# Fitting a two-helix minibinder to an E2 ubiquitin-conjugating enzyme

## The starting design and how it sits

The target is an N-terminal E2 ubiquitin-conjugating enzyme domain from a eukaryote. E2 enzymes carry activated ubiquitin and help pass it on to other proteins.

Target sequence: MSNTMEKRLQKELMKLVSEPPAGVTFDSESADSKLTLWKVKVVGAKDTLYDGESFILQFKFTPKYPFESPQVIFIGPNIPVHPHIYSNGHICLSILTDDWSPALSVQAVCLSIVSMLSSCKKKVRPPDNVVYVSTCSKNPKKTNWYYHDDSQS

The binder is a minibinder of 77 residues.

Starting design: QEKLLKLFEAFFKELKIAAKKSNELFRSFKNASKDNDDDDDDDDSSDDALDLIFDIYFDEFDKFVSTFQKKLREALQ

Computed backbone of the complex, before any changes:
Amino acid sequence: MSNTMEKRLQKELMKLVSEPPAGVTFDSESADSKLTLWKVKVVGAKDTLYDGESFILQFKFTPKYPFESPQVIFIGPNIPVHPHIYSNGHICLSILTDDWSPALSVQAVCLSIVSMLSSCKKKVRPPDNVVYVSTCSKNPKKTNWYYHDDSQS
Amino acid sequence: QEKLLKLFEAFFKELKIAAKKSNELFRSFKNASKDNDDDDDDDDSSDDALDLIFDIYFDEFDKFVSTFQKKLREALQ
Repeated sequence: MSNTMEKRLQKELMKLVSEPPAGVTFDSESADSKLTLWKVKVVGAKDTLYDGESFILQFKFTPKYPFESPQVIFIGPNIPVHPHIYSNGHICLSILTDDWSPALSVQAVCLSIVSMLSSCKKKVRPPDNVVYVSTCSKNPKKTNWYYHDDSQS
Repeated sequence: QEKLLKLFEAFFKELKIAAKKSNELFRSFKNASKDNDDDDDDDDSSDDALDLIFDIYFDEFDKFVSTFQKKLREALQ
């Protein structure tokens, strides 16, 4: 049986490496032979609140990908301070959960996250950060998100 | 600069709209083929059709992303 996940990840890897979004770099030394765990370096864009900052984004895929969203979290010592990013690296972004589409890609998700960071006007944690981090599932896909629709743009 | 922030905000809004529309189409296709019973008639052709449909949607999203990346690269020059 051809594996839809493997075909898709190979196509996406080629695209991410050949046409990376600005500030996004696939970490080829982090990839193992299974391609089910990806690490991506994200550099804050110039003239944003994250200018000069560098973050590590981890993608974890299940065998049902792309029909299930990947688990996407920030890891490492630098977790961006953002109203939609929890201090444990979990990301409140609807396309990673309820609005996921099999047509989306790692490249599109990376660009969406860079856009979310770049549009940030105030570096604060989500208001429920302490409670969320102490009570949440380790898998953010199983969390009932409060999508804080900040009308501030 | 603030011009770049507006560009990123616009992309974020457009991406969410496109993903939502694509997901609605996916659910519509799923409903049209609801009751995925294990009748052993022509199931192999339906798997090929599903793959083809999502390759088409993936390519549409890829074009959208590539267009935005080009605009972003030009704005950063």

All the structures and binding effects described here were computed; none was measured.

The starting design places two helices on the target, joined by a long, aspartate-rich stretch with no listed contacts. On helix 1, binder Phe8 sits against target Ser115 and Ser118, Phe11 against Leu111, Phe12 against Leu93 and Leu15 against Leu104. Near the end of that helix, Ser22 hydrogen-bonds to Ser101, and Phe26 reaches Phe67 and Pro102.

Helix 2 starts in the same area, where binder Phe54 shares Phe67 and Pro102 with Phe26. Farther along, Phe58 lies over target Arg8, Lys11 and Glu12, while Asp59 and Asp62 form salt bridges with Lys11 and Lys15. Phe61 covers Ala103 and Leu104, Val65 meets Gln107 and Ala108, and Phe68 and Gln69 reach Leu111, with Gln69 also touching Pro21. The interface is therefore a greasy strip with a basic patch along one side.

## Helix 2 beside Gln107, Leu111 and Pro21

The first step made V65T, in the middle of helix 2. The change was predicted to be neutral, so the starting design remained the running best. Val65 had packed against target Gln107 and Ala108; Thr65 leaned on Leu111 instead. Threonine is close to valine in size, which may be why the swap made little difference despite its added polarity.

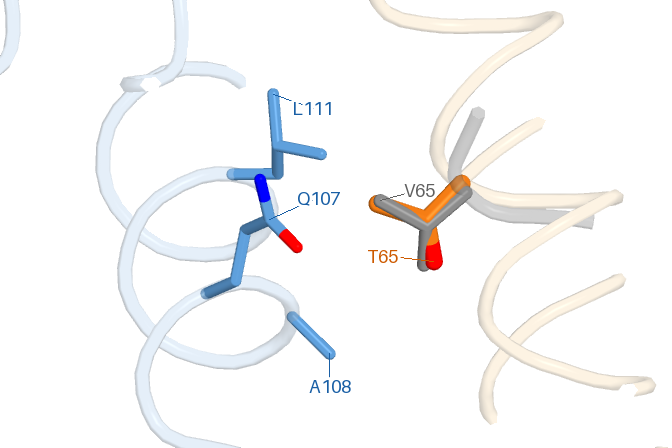
Close-up of V65T, with the old side chain in gray, the new one in orange and target residues Gln107, Ala108 and Leu111 in blue. These views use one predicted model apiece and draw its polar contacts as dashes; only those that persist from model to model count as bonds in the text.

Next came Q69F, one turn farther along the same helix. It was predicted to be deleterious and was not carried forward. Gln69 had rested on target Pro21 and Leu111, but the model could not place Phe69 with any confidence. The likely problem is bulk: a large aromatic ring may not fit where glutamine did.

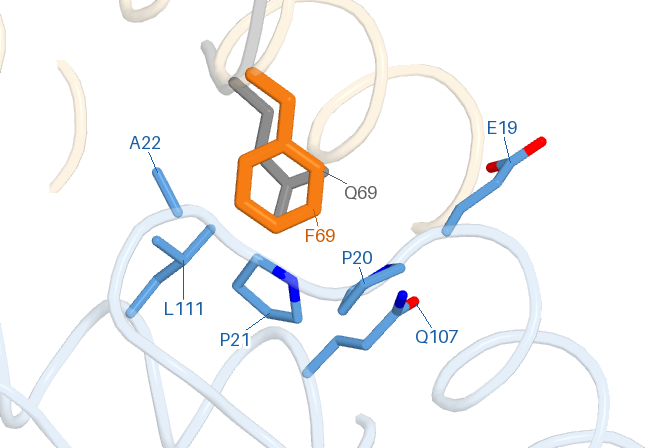
Close-up of Q69F, with target residues Glu19, Pro20, Pro21, Ala22, Gln107 and Leu111 drawn.

The following step tried Q69E at the same position. This change was predicted to be neutral, and the starting design stayed in place. Glu69 kept the contacts with target Pro21 and Leu111, and its side chain added a hydrogen bond to the backbone of Ala22. Elsewhere, binder Phe61 lost its contact with Ala103. Glutamate is nearly the same size as glutamine, which probably explains how it kept the old contacts.

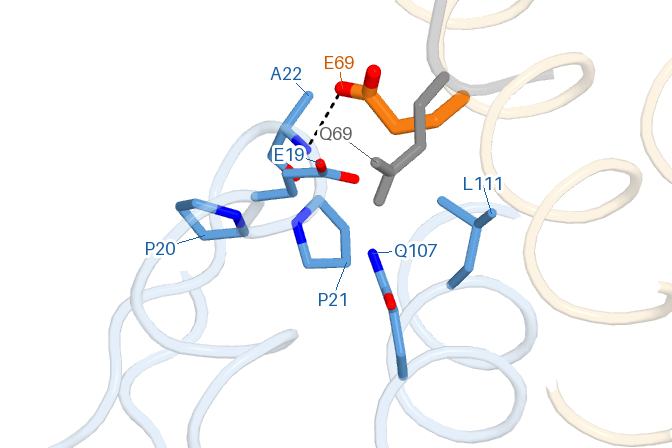
Close-up of Q69E, with target residues Glu19, Pro20, Pro21, Ala22, Gln107 and Leu111 drawn.

## The Phe67 and Pro102 corner, and the basic patch

F26M moved the work to the far end of helix 1. It was predicted to be neutral and left the running best as it was. Phe26 had packed on target Phe67 and Pro102, whereas Met26 had no dependable modelled position. Methionine is also hydrophobic, so it may still suit this greasy corner, though the contacts cannot confirm that.

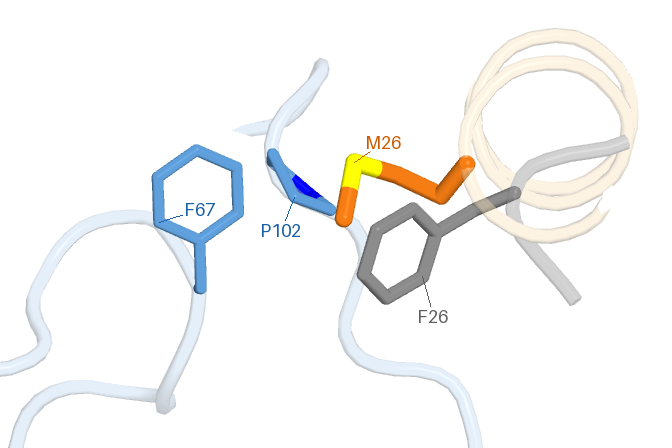
Close-up of F26M, with target residues Phe67 and Pro102 drawn.

The next step combined Q1V, at the start of the chain, with F58L, on helix 2. Together they were predicted to be deleterious, and neither was kept. Gln1 had made no steady contact with the target, while Phe58 had covered Arg8, Lys11 and Glu12. Neither new side chain could be placed reliably. Losing the broad aromatic surface of Phe58 is a plausible cause, but the paired changes cannot be separated.

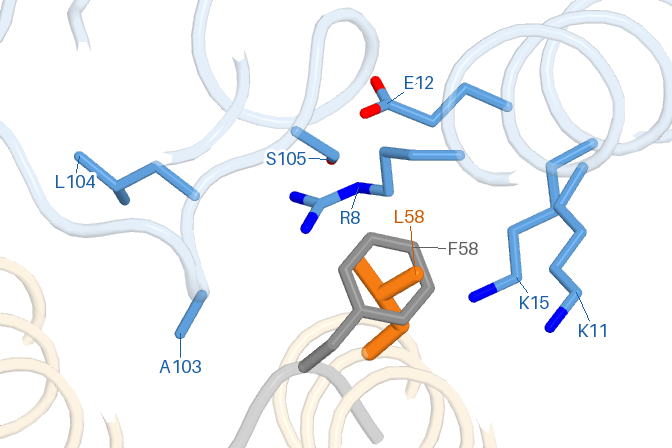
Close-up of F58L, with target residues Arg8, Lys11, Glu12, Lys15, Ala103, Leu104 and Ser105 drawn.

F58E then put an acid at the same helix 2 position. This was predicted to be neutral, with no change to the running best. The packing of Phe58 on target Arg8, Lys11 and Glu12 gave way to salt bridges from Glu58 to Arg8 and Lys11. Here the attraction between opposite charges may have made up for the lost aromatic contact.

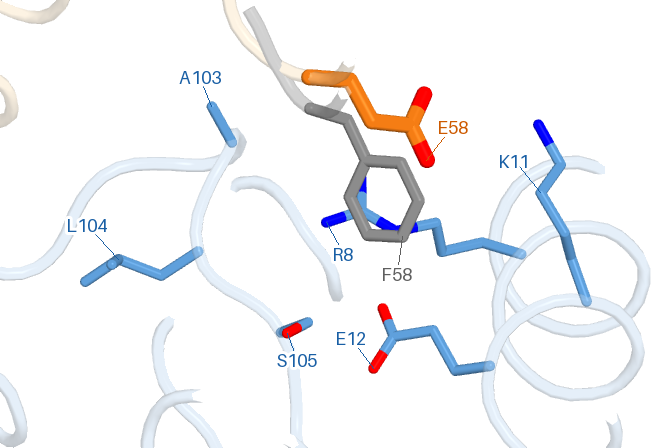
Close-up of F58E, with target residues Arg8, Lys11, Glu12, Ala103, Leu104 and Ser105 drawn.

## The chain start, Lys15 and the Leu104 pocket

Q1K returned to the first binder residue. It was predicted to be neutral, so the starting design was kept. Gln1 had no steady partner; Lys1 came just close enough to graze target Asp47. The charges are complementary, but so light a contact at the end of the chain would be expected to add little. Binder Phe61 also lost its contact with Ala103.

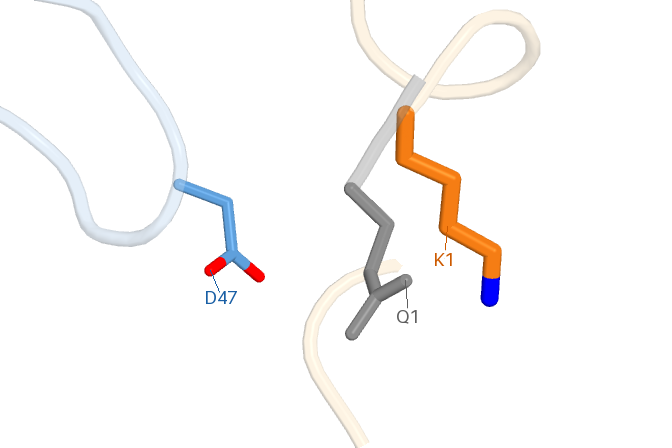
Close-up of Q1K, with target residue Asp47 drawn.

D62P changed an acidic residue in the middle of helix 2. It was predicted to be deleterious and was dropped. Asp62 had formed a salt bridge with target Lys15, and Pro62 had no trustworthy placement. Proline both removes the negative charge and fits poorly inside a helix; either could account for the loss, and this change cannot tell them apart.

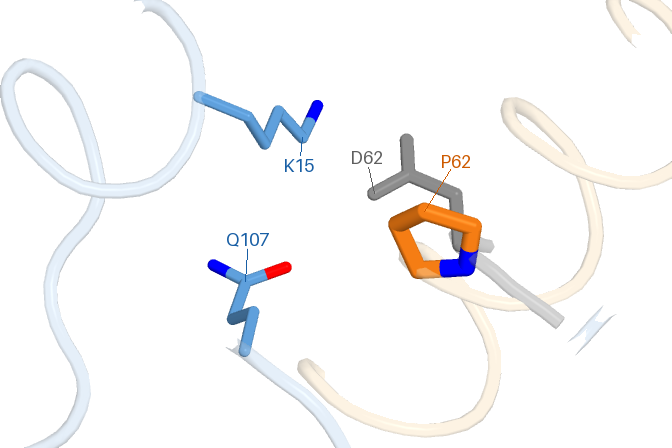
Close-up of D62P, with target residues Lys15 and Gln107 drawn.

A19I enlarged a small side chain on helix 1. The change was predicted to be neutral and was not carried forward. Ala19 had only brushed target Asp99, Ser101 and Leu104, while Ile19 packed properly on Leu104. The larger hydrophobic side chain found a hydrophobic partner, yet the prediction did not improve, and the contacts do not show why.

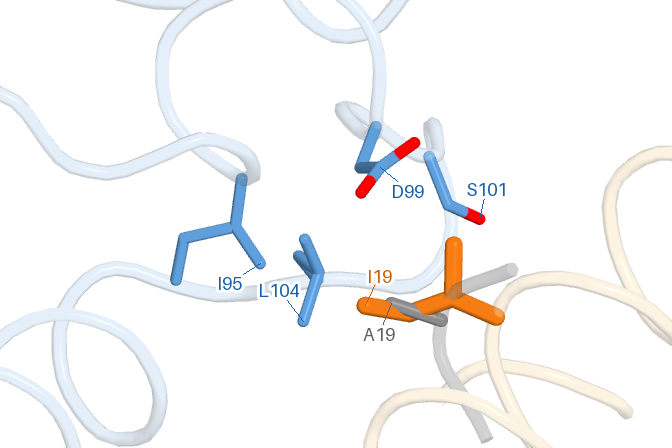
Close-up of A19I, with target residues Ile95, Asp99, Ser101 and Leu104 drawn.

## The far end of helix 2

Q69T tested a smaller polar residue next to target Pro21. It was predicted to be neutral, leaving the starting design as the running best. The contacts of Gln69 with Pro21 and Leu111 were replaced by a side chain the model could not position clearly. Since threonine is small, it may simply avoid the crowding suspected for phenylalanine at this position.

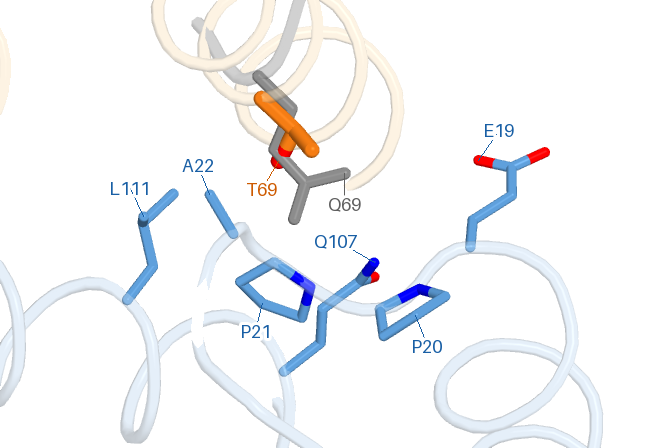
Close-up of Q69T, with target residues Glu19, Pro20, Pro21, Ala22, Gln107 and Leu111 drawn.

L76R changed the next-to-last residue of the binder. This, too, was predicted to be neutral and was not kept. Leu76 had only skimmed target Ala22, and Arg76 settled into no clear position. With so little contact to begin with, there was probably little to lose.

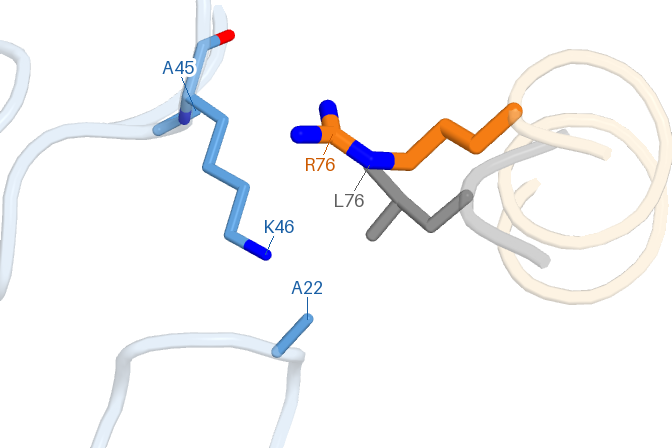
Close-up of L76R, with target residues Ala22, Ala45 and Lys46 drawn.

S66V replaced a small polar residue on helix 2 with a hydrophobic one. It was predicted to be neutral, and the running best did not change. Ser66 had lightly touched target Lys15 and Glu19; the placement of Val66 was uncertain. Valine's side chain cannot hydrogen-bond to these polar neighbors, but the starting contact was slight.

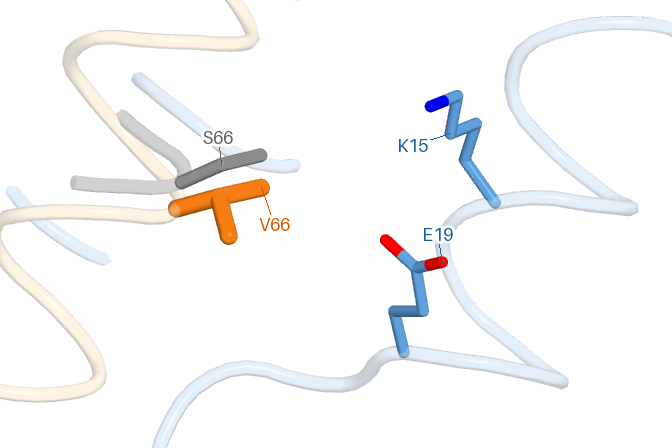
Close-up of S66V, with target residues Lys15 and Glu19 drawn.

L76E brought a negative charge to the end of helix 2. The result was predicted to be neutral, and the starting design still stood. Leu76's faint touch on target Ala22 disappeared, and Glu76 found no steady partner. Like the arginine tried here, it suggests that this position has little influence.

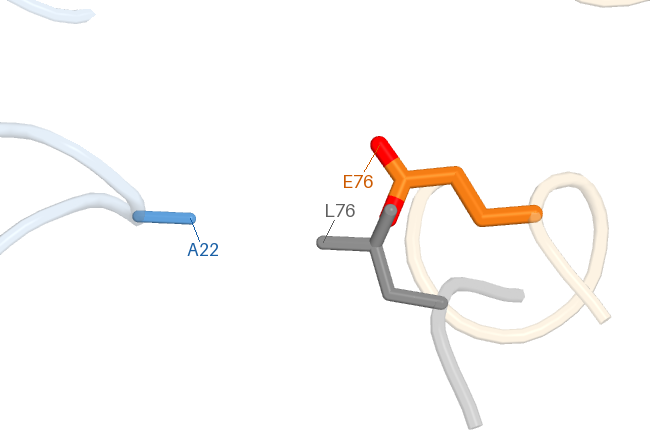
Close-up of L76E, with target residue Ala22 drawn.

## Helix 1 against Ser115, and its neighbor Leu72

The next step paired F8Y, near the start of helix 1, with L72I, near the end of helix 2. Together they were predicted to be beneficial, and both were carried forward in a new running best. Phe8 had packed on target Ser115 and Ser118; Tyr8 kept both and added Val114. Leu72 had no steady contact, while Ile72 lightly touched Ala22 and Leu111. Binder Phe68, however, lost Leu111. Tyrosine keeps the aromatic ring and adds polarity, which may suit this mixed surface, but the pairing leaves the credit unassigned.

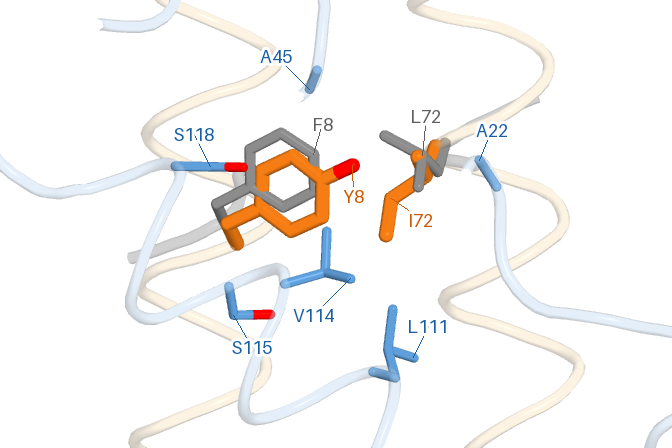
Close-up of F8Y and L72I, with target residues Ala22, Ala45, Leu111, Val114, Ser115 and Ser118 drawn.

From that design, E9R was made together with I72L, which restored the original leucine. The pair was predicted to be deleterious, so Glu9 and Ile72 stayed. Glu9's slight contact with target Ser119 vanished, as did Ile72's light touches on Ala22 and Leu111, although binder Phe68 regained Leu111. The step reversed the charge at position 9 and undid an earlier change, and either could be responsible.

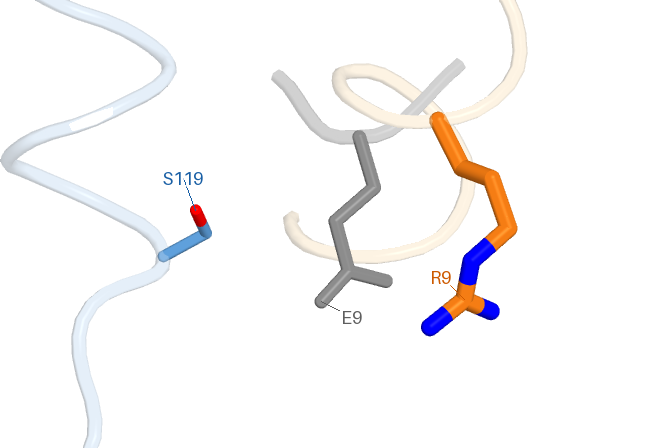
Close-up of E9R, with target residue Ser119 drawn.

Q69I then placed a branched hydrophobic residue beside target Pro21. It was predicted to be beneficial and joined the running best. Gln69 had been resting on Pro21 alone in this design; Ile69 packed on Glu19, Pro21 and Gln107, and binder Arg73 gained a contact with Ala22. Isoleucine is hydrophobic but less bulky than phenylalanine, which may explain why it suited a spot where the ring did not.

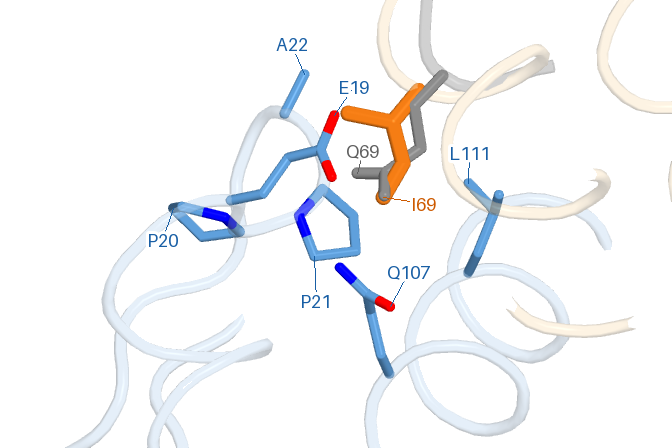
Close-up of Q69I, with target residues Glu19, Pro20, Pro21, Ala22, Gln107 and Leu111 drawn.

Y8M and E9G were made together on helix 1. The pair was predicted to be deleterious and was rejected. Tyr8 had packed on target Leu111, Val114, Ser115 and Ser118, with a hydrogen bond from its own backbone to Ser115. Met8 kept only the packing on Ser115 and Ser118. Gly9 lost Glu9's faint contact with Ser115. Glycine also tends to loosen helices, so this step alone cannot say which change mattered.

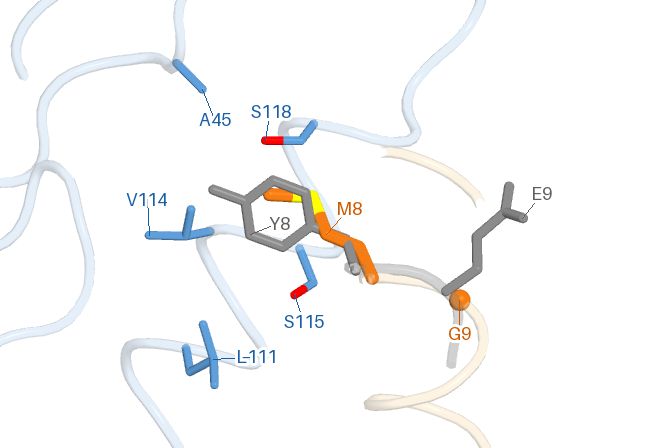
Close-up of Y8M and E9G, with target residues Ala45, Leu111, Val114, Ser115 and Ser118 drawn.

Y8M was next made alone. It was still predicted to be deleterious, and Tyr8 remained. The same contacts with target Leu111 and Val114 were lost, along with the backbone hydrogen bond to Ser115. Binder Phe12 shifted from Leu93 to Ser115 and Met116, and Leu15 gained Ile95, without rescuing the prediction. Methionine lacks an aromatic ring, a likely reason for the loss. The methionine is thus enough to do harm without the glycine, whose own effect stays unknown.

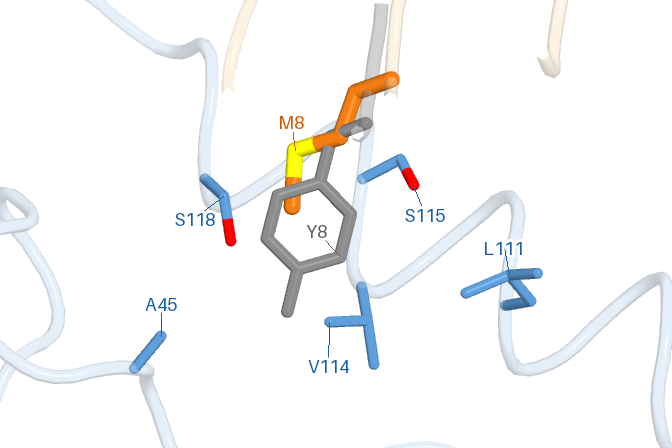
Close-up of Y8M, with target residues Ala45, Leu111, Val114, Ser115 and Ser118 drawn.

## Back to the Phe67 and Pro102 corner

F54V trimmed an aromatic residue near the start of helix 2. It was predicted to be strongly beneficial, by a wide margin over the running best, and was carried forward. Val54 still packed on target Phe67 and Pro102, just as Phe54 had, while neighboring binder Phe26 gained Ala103. The smaller side chain may ease crowding in this corner, but so modest a change in contacts does not fully explain so large a gain.

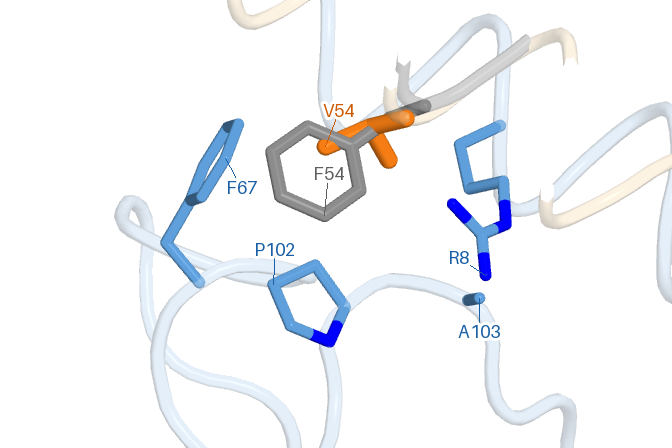
Close-up of F54V, with target residues Arg8, Phe67, Pro102 and Ala103 drawn.

That design, carrying F8Y, L72I, Q69I and F54V, ended the run as the overall best, and was predicted to be far better than the start.

Final design: QEKLLKLYEAFFKELKIAAKKSNELFRSFKNASKDNDDDDDDDDSSDDALDLIVDIYFDEFDKFVSTFIKKIREALQ

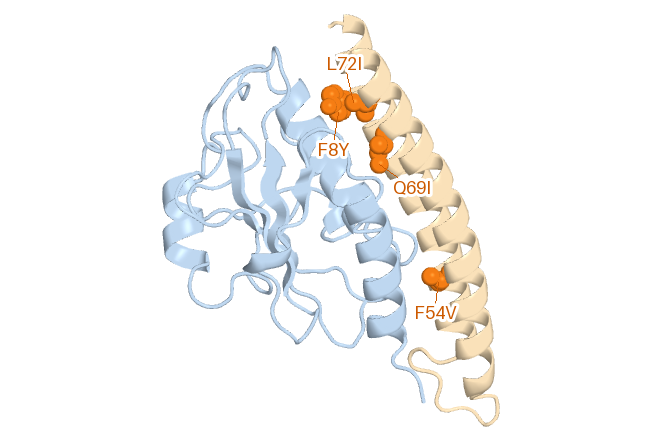
The whole final complex, with the target in pale blue, the binder in pale orange and the side chains that differ from the start shown as orange spheres.

## What this target wants from a binder

The predictions favor a hydrophobic core laid along the target's strip from Ser115 to Phe67. In the final model, binder Phe11, Phe12, Leu15 and Phe61 cover Leu111, Leu93, Leu104 and Ala103, though none of these four was itself varied. Position 8, facing Val114, Ser115 and Ser118, calls for an aromatic residue: methionine was predicted to be worse than tyrosine. Whether tyrosine beats phenylalanine is less certain, because that change came with L72I.

Near target Pro21 and Gln107, position 69 favors a mid-sized, branched hydrophobic residue. Isoleucine helped, glutamate and threonine were tolerated, and phenylalanine was predicted to do harm. At the Phe67 and Pro102 corner, valine at position 54 was strongly favored over phenylalanine, while position 26 accepted either phenylalanine or methionine.

Beside the basic patch, acids are a sensible choice. Asp62 pairs with Lys15, and position 58 accepted either phenylalanine over Arg8 and Lys11 or glutamate bridging to them. Leucine at 58 is a doubtful choice, since it was tested only alongside Q1V. Proline within helix 2 is best avoided.

The edges matter less in these predictions: single changes at positions 1 and 76 made little difference. That leaves them freer for other needs, while design effort is better spent on the fit of positions 8, 54 and 69.